Biochemist: The target is a STAS domain-containing protein from Streptomyces: MSEDPEVLTTVTGEVRVVRVAGEFDFDTAERLVRAFDPREGGGATATVLDLSQVRFADSAFLHALLQARARHLEAGVPLVLAQPAACVVRLLEVTGTTGSFTLAGTVTAAVSAARGVSSDGPTEG

The starting binder is a nanobody: QLQLVESGGGLVQAGGSMRLSCAASRNIRDLILGWHRQAPGKQRELVAKIEAKSPYYADSVKGRFTISRDNTKNTVYLQMNSLKVEDTAVYYCAAWDIGPNGWYWGQGTQVTVSS

Computed backbone of the complex, before any changes:
Amino acid sequence: MSEDPEVLTTVTGEVRVVRVAGEFDFDTAERLVRAFDPREGGGATATVLDLSQVRFADSAFLHALLQARARHLEAGVPLVLAQPAACVVRLLEVTGTTGSFTLAGTVTAAVSAARGVSSDGPTEG
Amino acid sequence: QLQLVESGGGLVQAGGSMRLSCAASRNIRDLILGWHRQAPGKQRELVAKIEAKSPYYADSVKGRFTISRDNTKNTVYLQMNSLKVEDTAVYYCAAWDIGPNGWYWGQGTQVTVSS
Repeated sequence: MSEDPEVLTTVTGEVRVVRVAGEFDFDTAERLVRAFDPREGGGATATVLDLSQVRFADSAFLHALLQARARHLEAGVPLVLAQPAACVVRLLEVTGTTGSFTLAGTVTAAVSAARGVSSDGPTEG
Repeated sequence: QLQLVESGGGLVQAGGSMRLSCAASRNIRDLILGWHRQAPGKQRELVAKIEAKSPYYADSVKGRFTISRDNTKNTVYLQMNSLKVEDTAVYYCAAWDIGPNGWYWGQGTQVTVSS
């Protein structure tokens, strides 16, 4: 029926990248809430959620994302959703919550956005 | 639309102190607020950020810099003590707005620390 979901956390440039893969239902959603919690990031200054390998996402998954959003705002930690899989994009669109998140097309772009590193600022001067 | 305007920069002797202010054009309650800096020839780096548990500070400034906010004045501050020549940079006020737009930046204020 359901495959074992995976959650993998790495740190790149002081950004915590949490990759989730598989199918997440009501019984596994609490793992996501814990994994997404900014307090699980140690010294990381921002969080990227890599949602590219999510195969199933329902209202429990959305709850985990909204909790992550609220907790990141409270903690002062930026949050970016990277490369959301089609099922996640659909979930956000159907529920009208796409505008509640910062989305990026790749993990690399999400990390750069979360760090606030920009080539457009005055770098010579 | 959010505008951030820094003030308080300038020239200071090594060992001195300086306070930067950042005025926001709207309520800052739901913003993630911080200060970044960019030294000549370097990438912009995070200096300090307001976090719920305790403020974050880069290792290079910990113990010398203090970030604070006044929500009633829509203002964030950076108190810089025991300044070093390597603190010389353009300092940017930064705010992360919840939603699709990511970081907003001020125009920057120059801080120059002479030996």

Where do they meet?

Structural biologist: Every structure and binding outcome here is computed rather than measured. With each chain numbered sequentially, the site covers the target's helix around Arg69 to Ala75, the following loop and strand through Val80, and patches near Thr45, Thr102 and Ala114. All three of the nanobody's CDR loops reach it.

Biochemist: The first step is P100L. Would that variant improve on the parent sequence, our best so far?

Structural biologist: No, it is a predicted setback, so the parent stays. Pro100 in CDR3 rests against the target's Gly99, while the leucine variant cannot be placed reliably. Proline restricts the backbone, so it may hold this loop in a shape that suits the site.

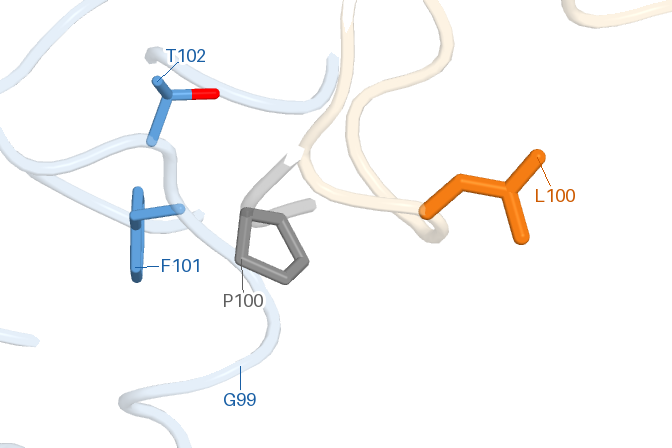
P100L laid onto the parent's pose, with the old side chain gray, the new one orange and target Gly99, Phe101 and Thr102 blue. Each close-up shows one of several predicted models, with close polar atoms joined by dashes; a bond that most other predictions lack is treated as absent in the text.

Biochemist: Would you keep the E51G variant or drop it?

Structural biologist: Keep it; predicted binding improves, and it becomes the parent sequence. Glu51 in CDR2 leans on target Ala75, whereas glycine only grazes that region. However, binder Ala52 and Lys53 gain backbone hydrogen bonds to target Leu73 and Glu74, respectively, and binder Lys49 settles against target Gly76. Losing the side chain probably lets the two backbones approach.

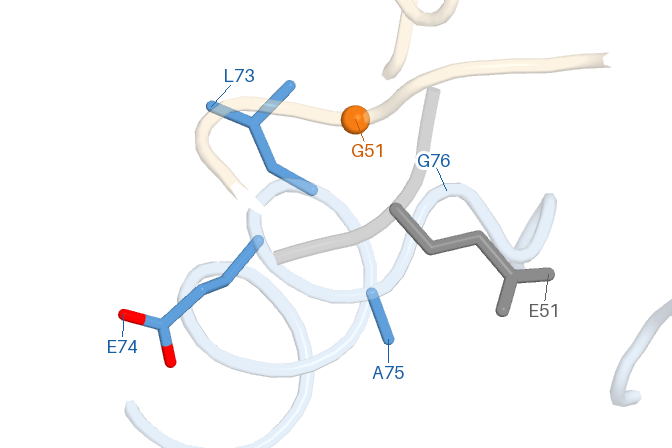
E51G, with the old binder laid onto the new pose, beside target Leu73 through Gly76.

Biochemist: What do you predict L31I does to complex formation?

Structural biologist: It should leave it unaffected, so we retain leucine. Either side chain at this CDR1 position only brushes target Leu73. Binder Ala52 gains contact with that same residue, without evident benefit.

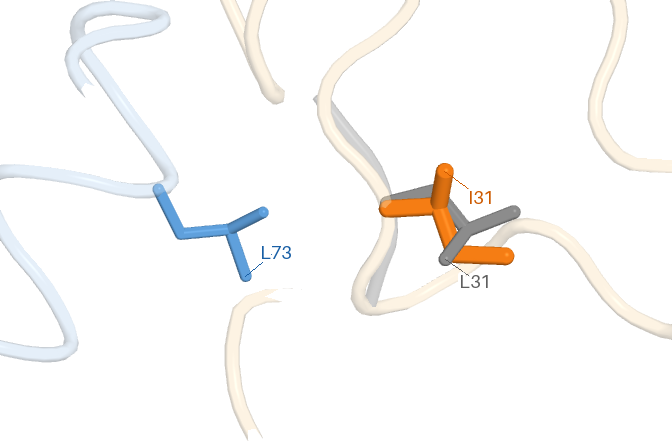
L31I beside target Leu73.

Biochemist: How does K53R change affinity?

Structural biologist: Predicted affinity is about the same, and lysine stays. Lys53 in CDR2 lies against target Glu74, forming a salt bridge and a backbone hydrogen bond. Arginine keeps the charge but hardly reaches that glutamate. Binder Ala52 picks up contact with it, which may compensate.

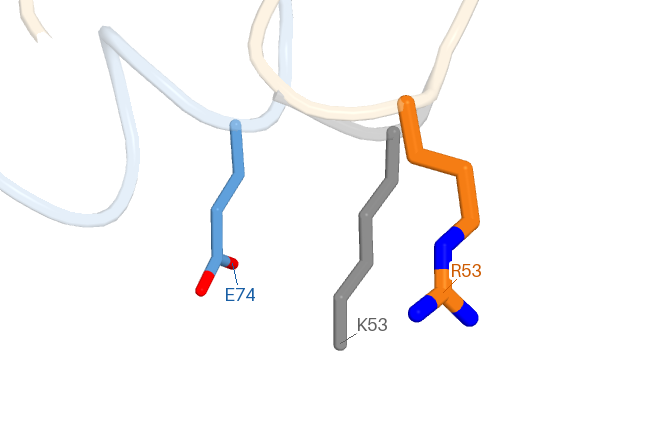
K53R beside target Glu74.

Biochemist: Is I32L a favourable swap?

Structural biologist: No, it is predicted to be strongly unfavourable, and we leave it behind. Ile32 in CDR1 nestles against target Leu73, Gly76, Val77 and Pro78, where the helix gives way to a loop. With leucine, no dependable complex emerges. Both are hydrophobic and equal in size, so the position of the branch probably matters.

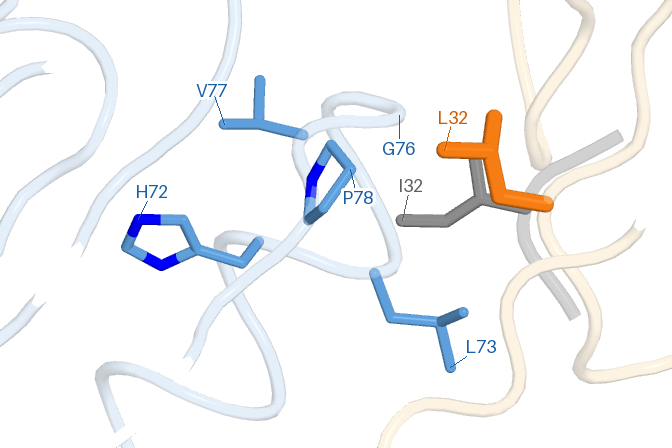
I32L among target Leu73, Gly76, Val77 and Pro78.

Biochemist: Would replacing the parent sequence with the S54G variant improve our binder?

Structural biologist: No, the prediction is a setback, so serine remains. Ser54 in CDR2 shares a backbone hydrogen bond with target Glu74, while glycine makes only glancing contact. That bond does not use the serine side chain, so the cost may come from glycine making the loop too flexible here.

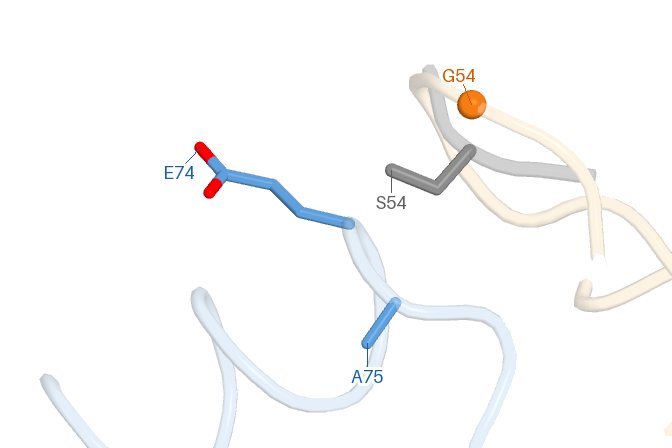
S54G beside target Glu74 and Ala75.

Biochemist: Do we keep or drop K49D?

Structural biologist: Drop it; modelled binding suffers badly. Lys49 in CDR2 hydrogen-bonds to the backbone of target Thr45 and Gly76, and the aspartate variant has no trustworthy placement. A long, positive side chain suits backbone carbonyl oxygens. Short, negative aspartate presumably can neither reach them nor donate to them.

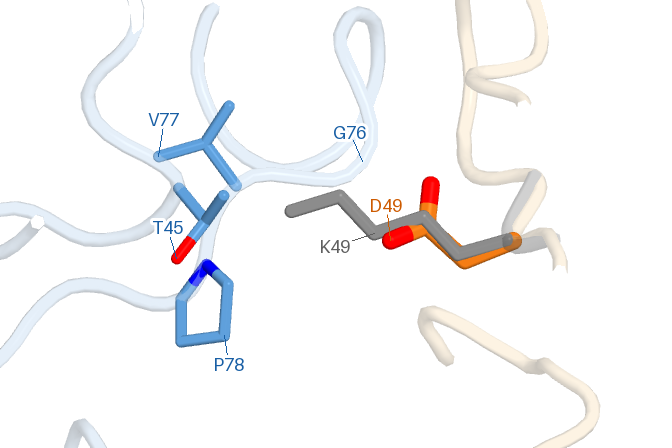
K49D laid onto the parent's pose, near target Thr45, Gly76, Val77 and Pro78.

Biochemist: Predict the effect of W103P on complex formation.

Structural biologist: It is predicted to be heavily disfavoured, so tryptophan stays. Trp103 in CDR3 lies against target Pro78 and Gly116 and hydrogen-bonds to the backbone of target Ala113 and Ala114. With proline, the binding mode becomes uncertain. Proline lacks both the broad ring and a hydrogen-bond donor, and it may also distort the loop.

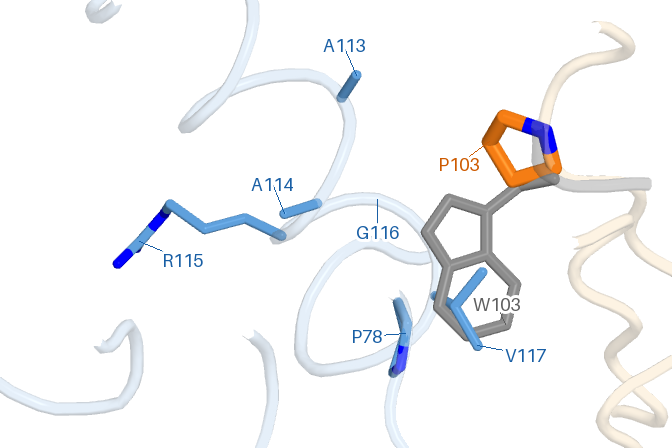
W103P near target Pro78, Ala113, Ala114 and Gly116.

Biochemist: What happens to affinity with D30A?

Structural biologist: It is expected to hold steady, and the parent is unchanged. Asp30 in CDR1 only skims target Leu73 in the current parent, as does alanine. Elsewhere, the binder gains packing against target Thr45 and Glu74, while its Trp103 loses the hydrogen bond to target Ala114. These shifts may offset one another.

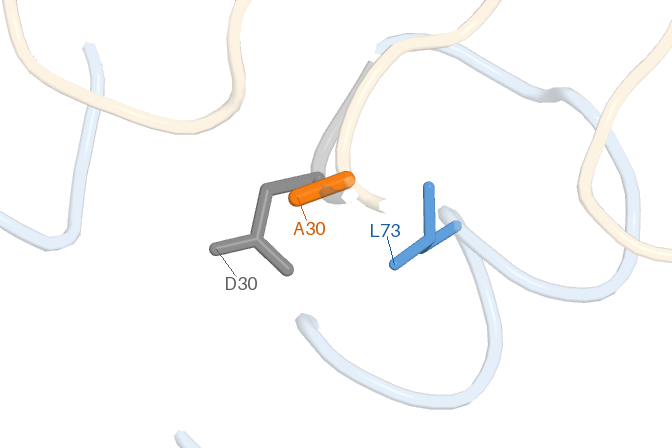
D30A beside target Leu73.

Biochemist: Does I32Y favour binding?

Structural biologist: No, it is computed to be far worse, and we discard it. The binder isoleucine's contacts with target Leu73 and Gly76 through Pro78 give way to a complex that cannot be modelled with confidence. Tyrosine's bulk and hydroxyl probably suit this largely nonpolar spot poorly.

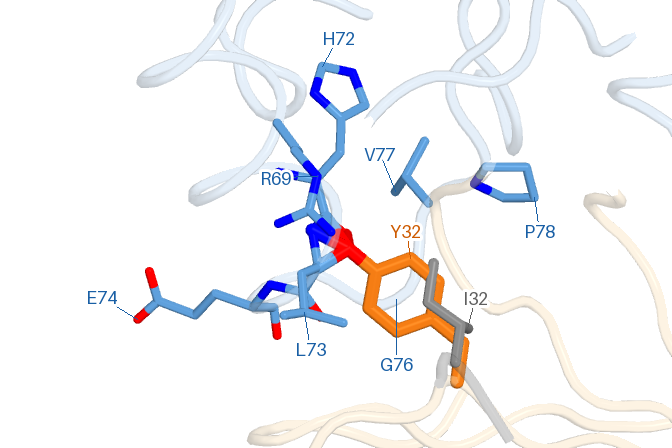
I32Y among target Leu73, Gly76, Val77 and Pro78.

Biochemist: Would I32F be an improvement on the parent sequence?

Structural biologist: No, it is a predicted setback, though smaller than with tyrosine, and isoleucine stays. Phenylalanine still meets target Leu73, Gly76, Val77 and Pro78. However, binder Ala52 and Lys53 lose their backbone hydrogen bonds to target Leu73 and Glu74, and the lysine loses its packing too. The larger ring may prop CDR2 away from the helix.

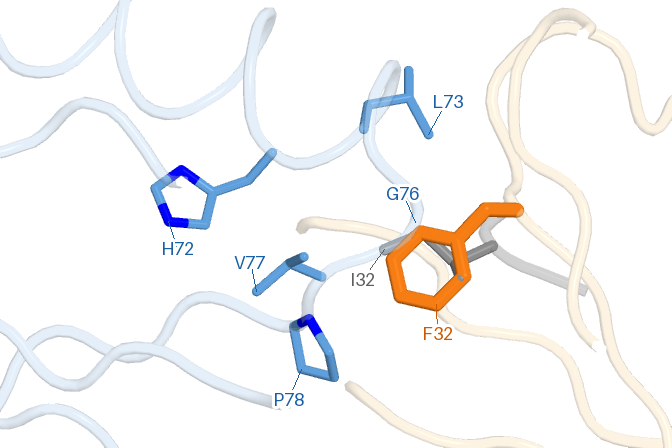
I32F among target His72, Leu73, Gly76, Val77 and Pro78.

Biochemist: Would you keep A52I or drop it?

Structural biologist: Either way; predicted binding doesn't shift, so we stay with alanine. Ala52 in CDR2 makes a backbone hydrogen bond with target Leu73. Isoleucine preserves it, adds another with target Glu74 and presses against both residues. The contacts don't explain why that brings no gain.

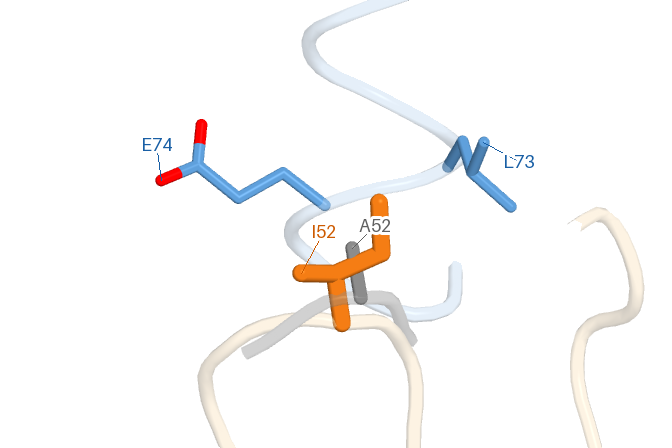
A52I beside target Leu73 and Glu74.

Biochemist: How should S54N affect complex formation?

Structural biologist: It is predicted to leave it unaffected, and serine is retained. Asparagine loses the backbone hydrogen bond with target Glu74 and sits only lightly against target Glu74 and Ala75. Glycine loses the same bond and fares worse, which suggests that loop flexibility matters more here than the bond itself.

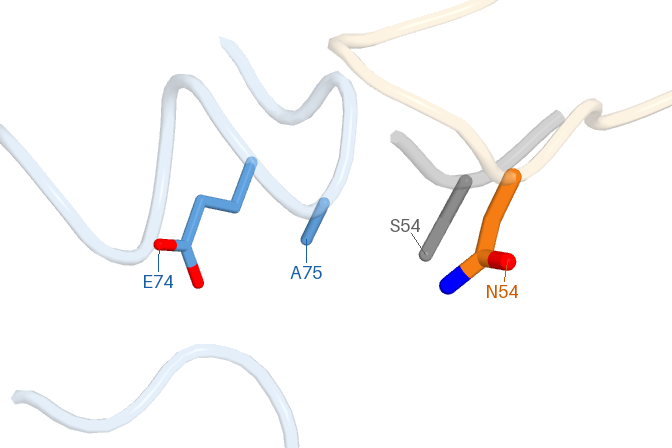
S54N beside target Glu74 and Ala75.

Biochemist: How does I32H change affinity?

Structural biologist: It sharply lowers predicted affinity, so the parent stands. Where the binder's isoleucine fits against target Leu73 and the following loop, histidine yields no convincing arrangement. Taken with leucine, tyrosine and phenylalanine, this polar ring suggests that the spot needs both a nonpolar surface and a particular shape.

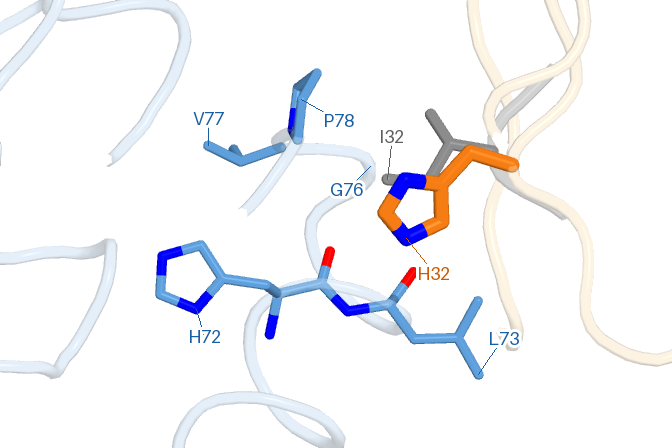
I32H among target His72, Leu73, Gly76, Val77 and Pro78.

Biochemist: Is W96Y favourable for binding?

Structural biologist: Yes, it is predicted to be favourable, and it joins E51G in the parent sequence. Trp96 in CDR3 spreads over target Pro78, Val80, Thr102, Ala113 and Ala114. Tyrosine keeps only the packing against Pro78, but hydrogen-bonds to target Thr102 and the backbone of target Leu79. Binder Asp30 and Tyr56 also gain contact with target Leu73 and Thr45, respectively. Satisfying polar groups on these strands may be worth more than broad coverage.

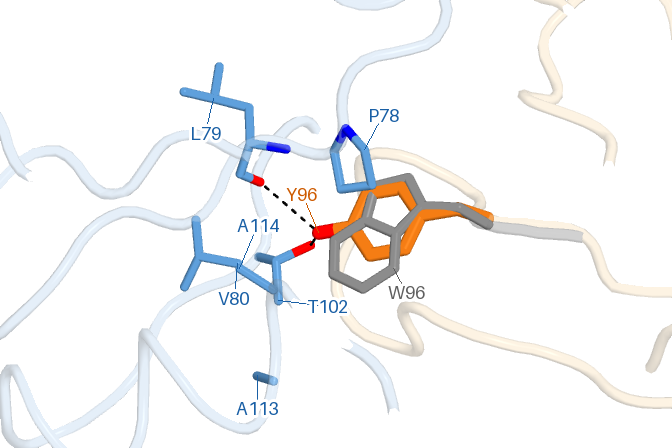
W96Y near target Pro78, Leu79, Val80 and Thr102.

Biochemist: Would adding I98F improve on that parent?

Structural biologist: Yes, it is a large predicted improvement, and we carry it forward. Ile98 in CDR3 contacts target Arg69, His72 and Leu73, and its backbone hydrogen-bonds to that arginine. Phenylalanine keeps the packing and extends it to target Leu79, while its backbone bonds instead to target Phe101 and Thr102. The ring probably fills the space between helix and strand better, positioning the loop for those bonds. That apparently outweighs the packing lost between binder Asp30 and target Leu73, and between binder Trp103 and target Arg115.

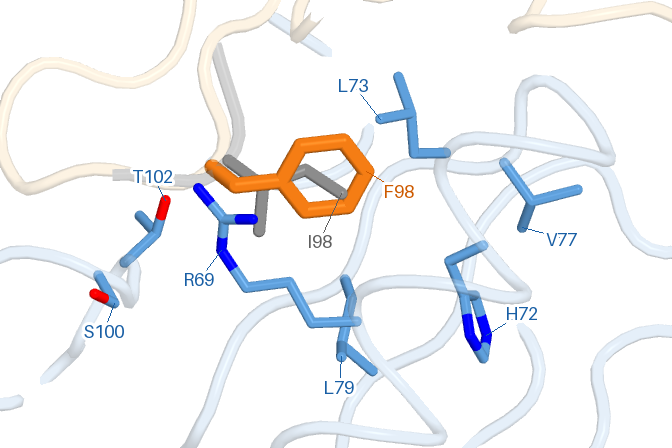
I98F near target Arg69, His72, Leu73, Leu79 and Thr102.

Biochemist: Do you keep R29F or drop it?

Structural biologist: Either would do; computed binding is about the same, so arginine stays. Both residues at this CDR1 position scarcely reach target Leu73, so the ring probably has little to engage. Binder Ala52 gains contact with that leucine, to no apparent advantage.

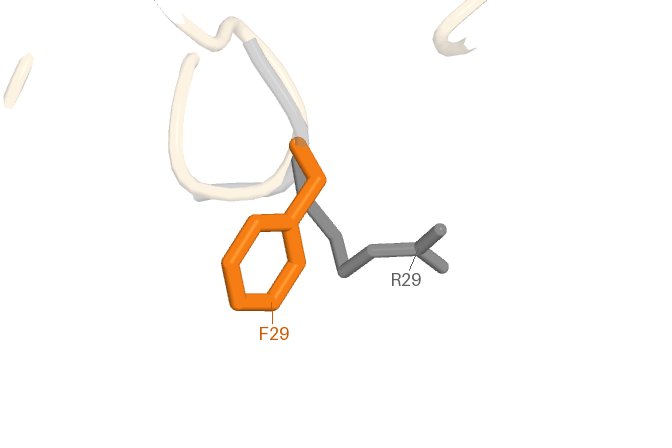
R29F, with no target residue close enough to be drawn.

Biochemist: Which design is best overall?

Structural biologist: It is E51G/W96Y/I98F, which has a confidently modelled interface and is predicted to bind far better than the start: QLQLVESGGGLVQAGGSMRLSCAASRNIRDLILGWHRQAPGKQRELVAKIGAKSPYYADSVKGRFTISRDNTKNTVYLQMNSLKVEDTAVYYCAAYDFGPNGWYWGQGTQVTVSS

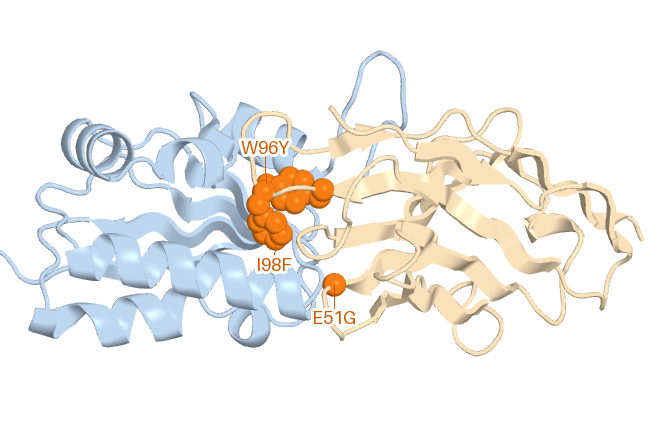
The whole final complex, with the target pale blue, the binder pale orange and the E51G/W96Y/I98F changes as orange spheres.

Biochemist: So what does this target want from a binder?

Structural biologist: The predictions favour aromatic residues in CDR3: Phe98 between the target's helix and its Leu79, Tyr96 hydrogen-bonding to target Leu79 and Thr102, and Trp103 spanning target Pro78 and the backbone around Ala113. They also favour binder Ile32 at the end of the target's helix, Lys49 as a long donor to the target's backbone, and Pro100, probably for loop shape. Glycine at binder position 51 appears to let CDR2 pair with the target's backbone.

They argue against leucine or aromatic rings at binder position 32, aspartate at 49, glycine at 54, leucine at 100 and proline at 103. Binder positions 29, 30, 31, 52 and 53 tolerate the swaps considered, as does 54 with asparagine, but none of those improves predicted binding.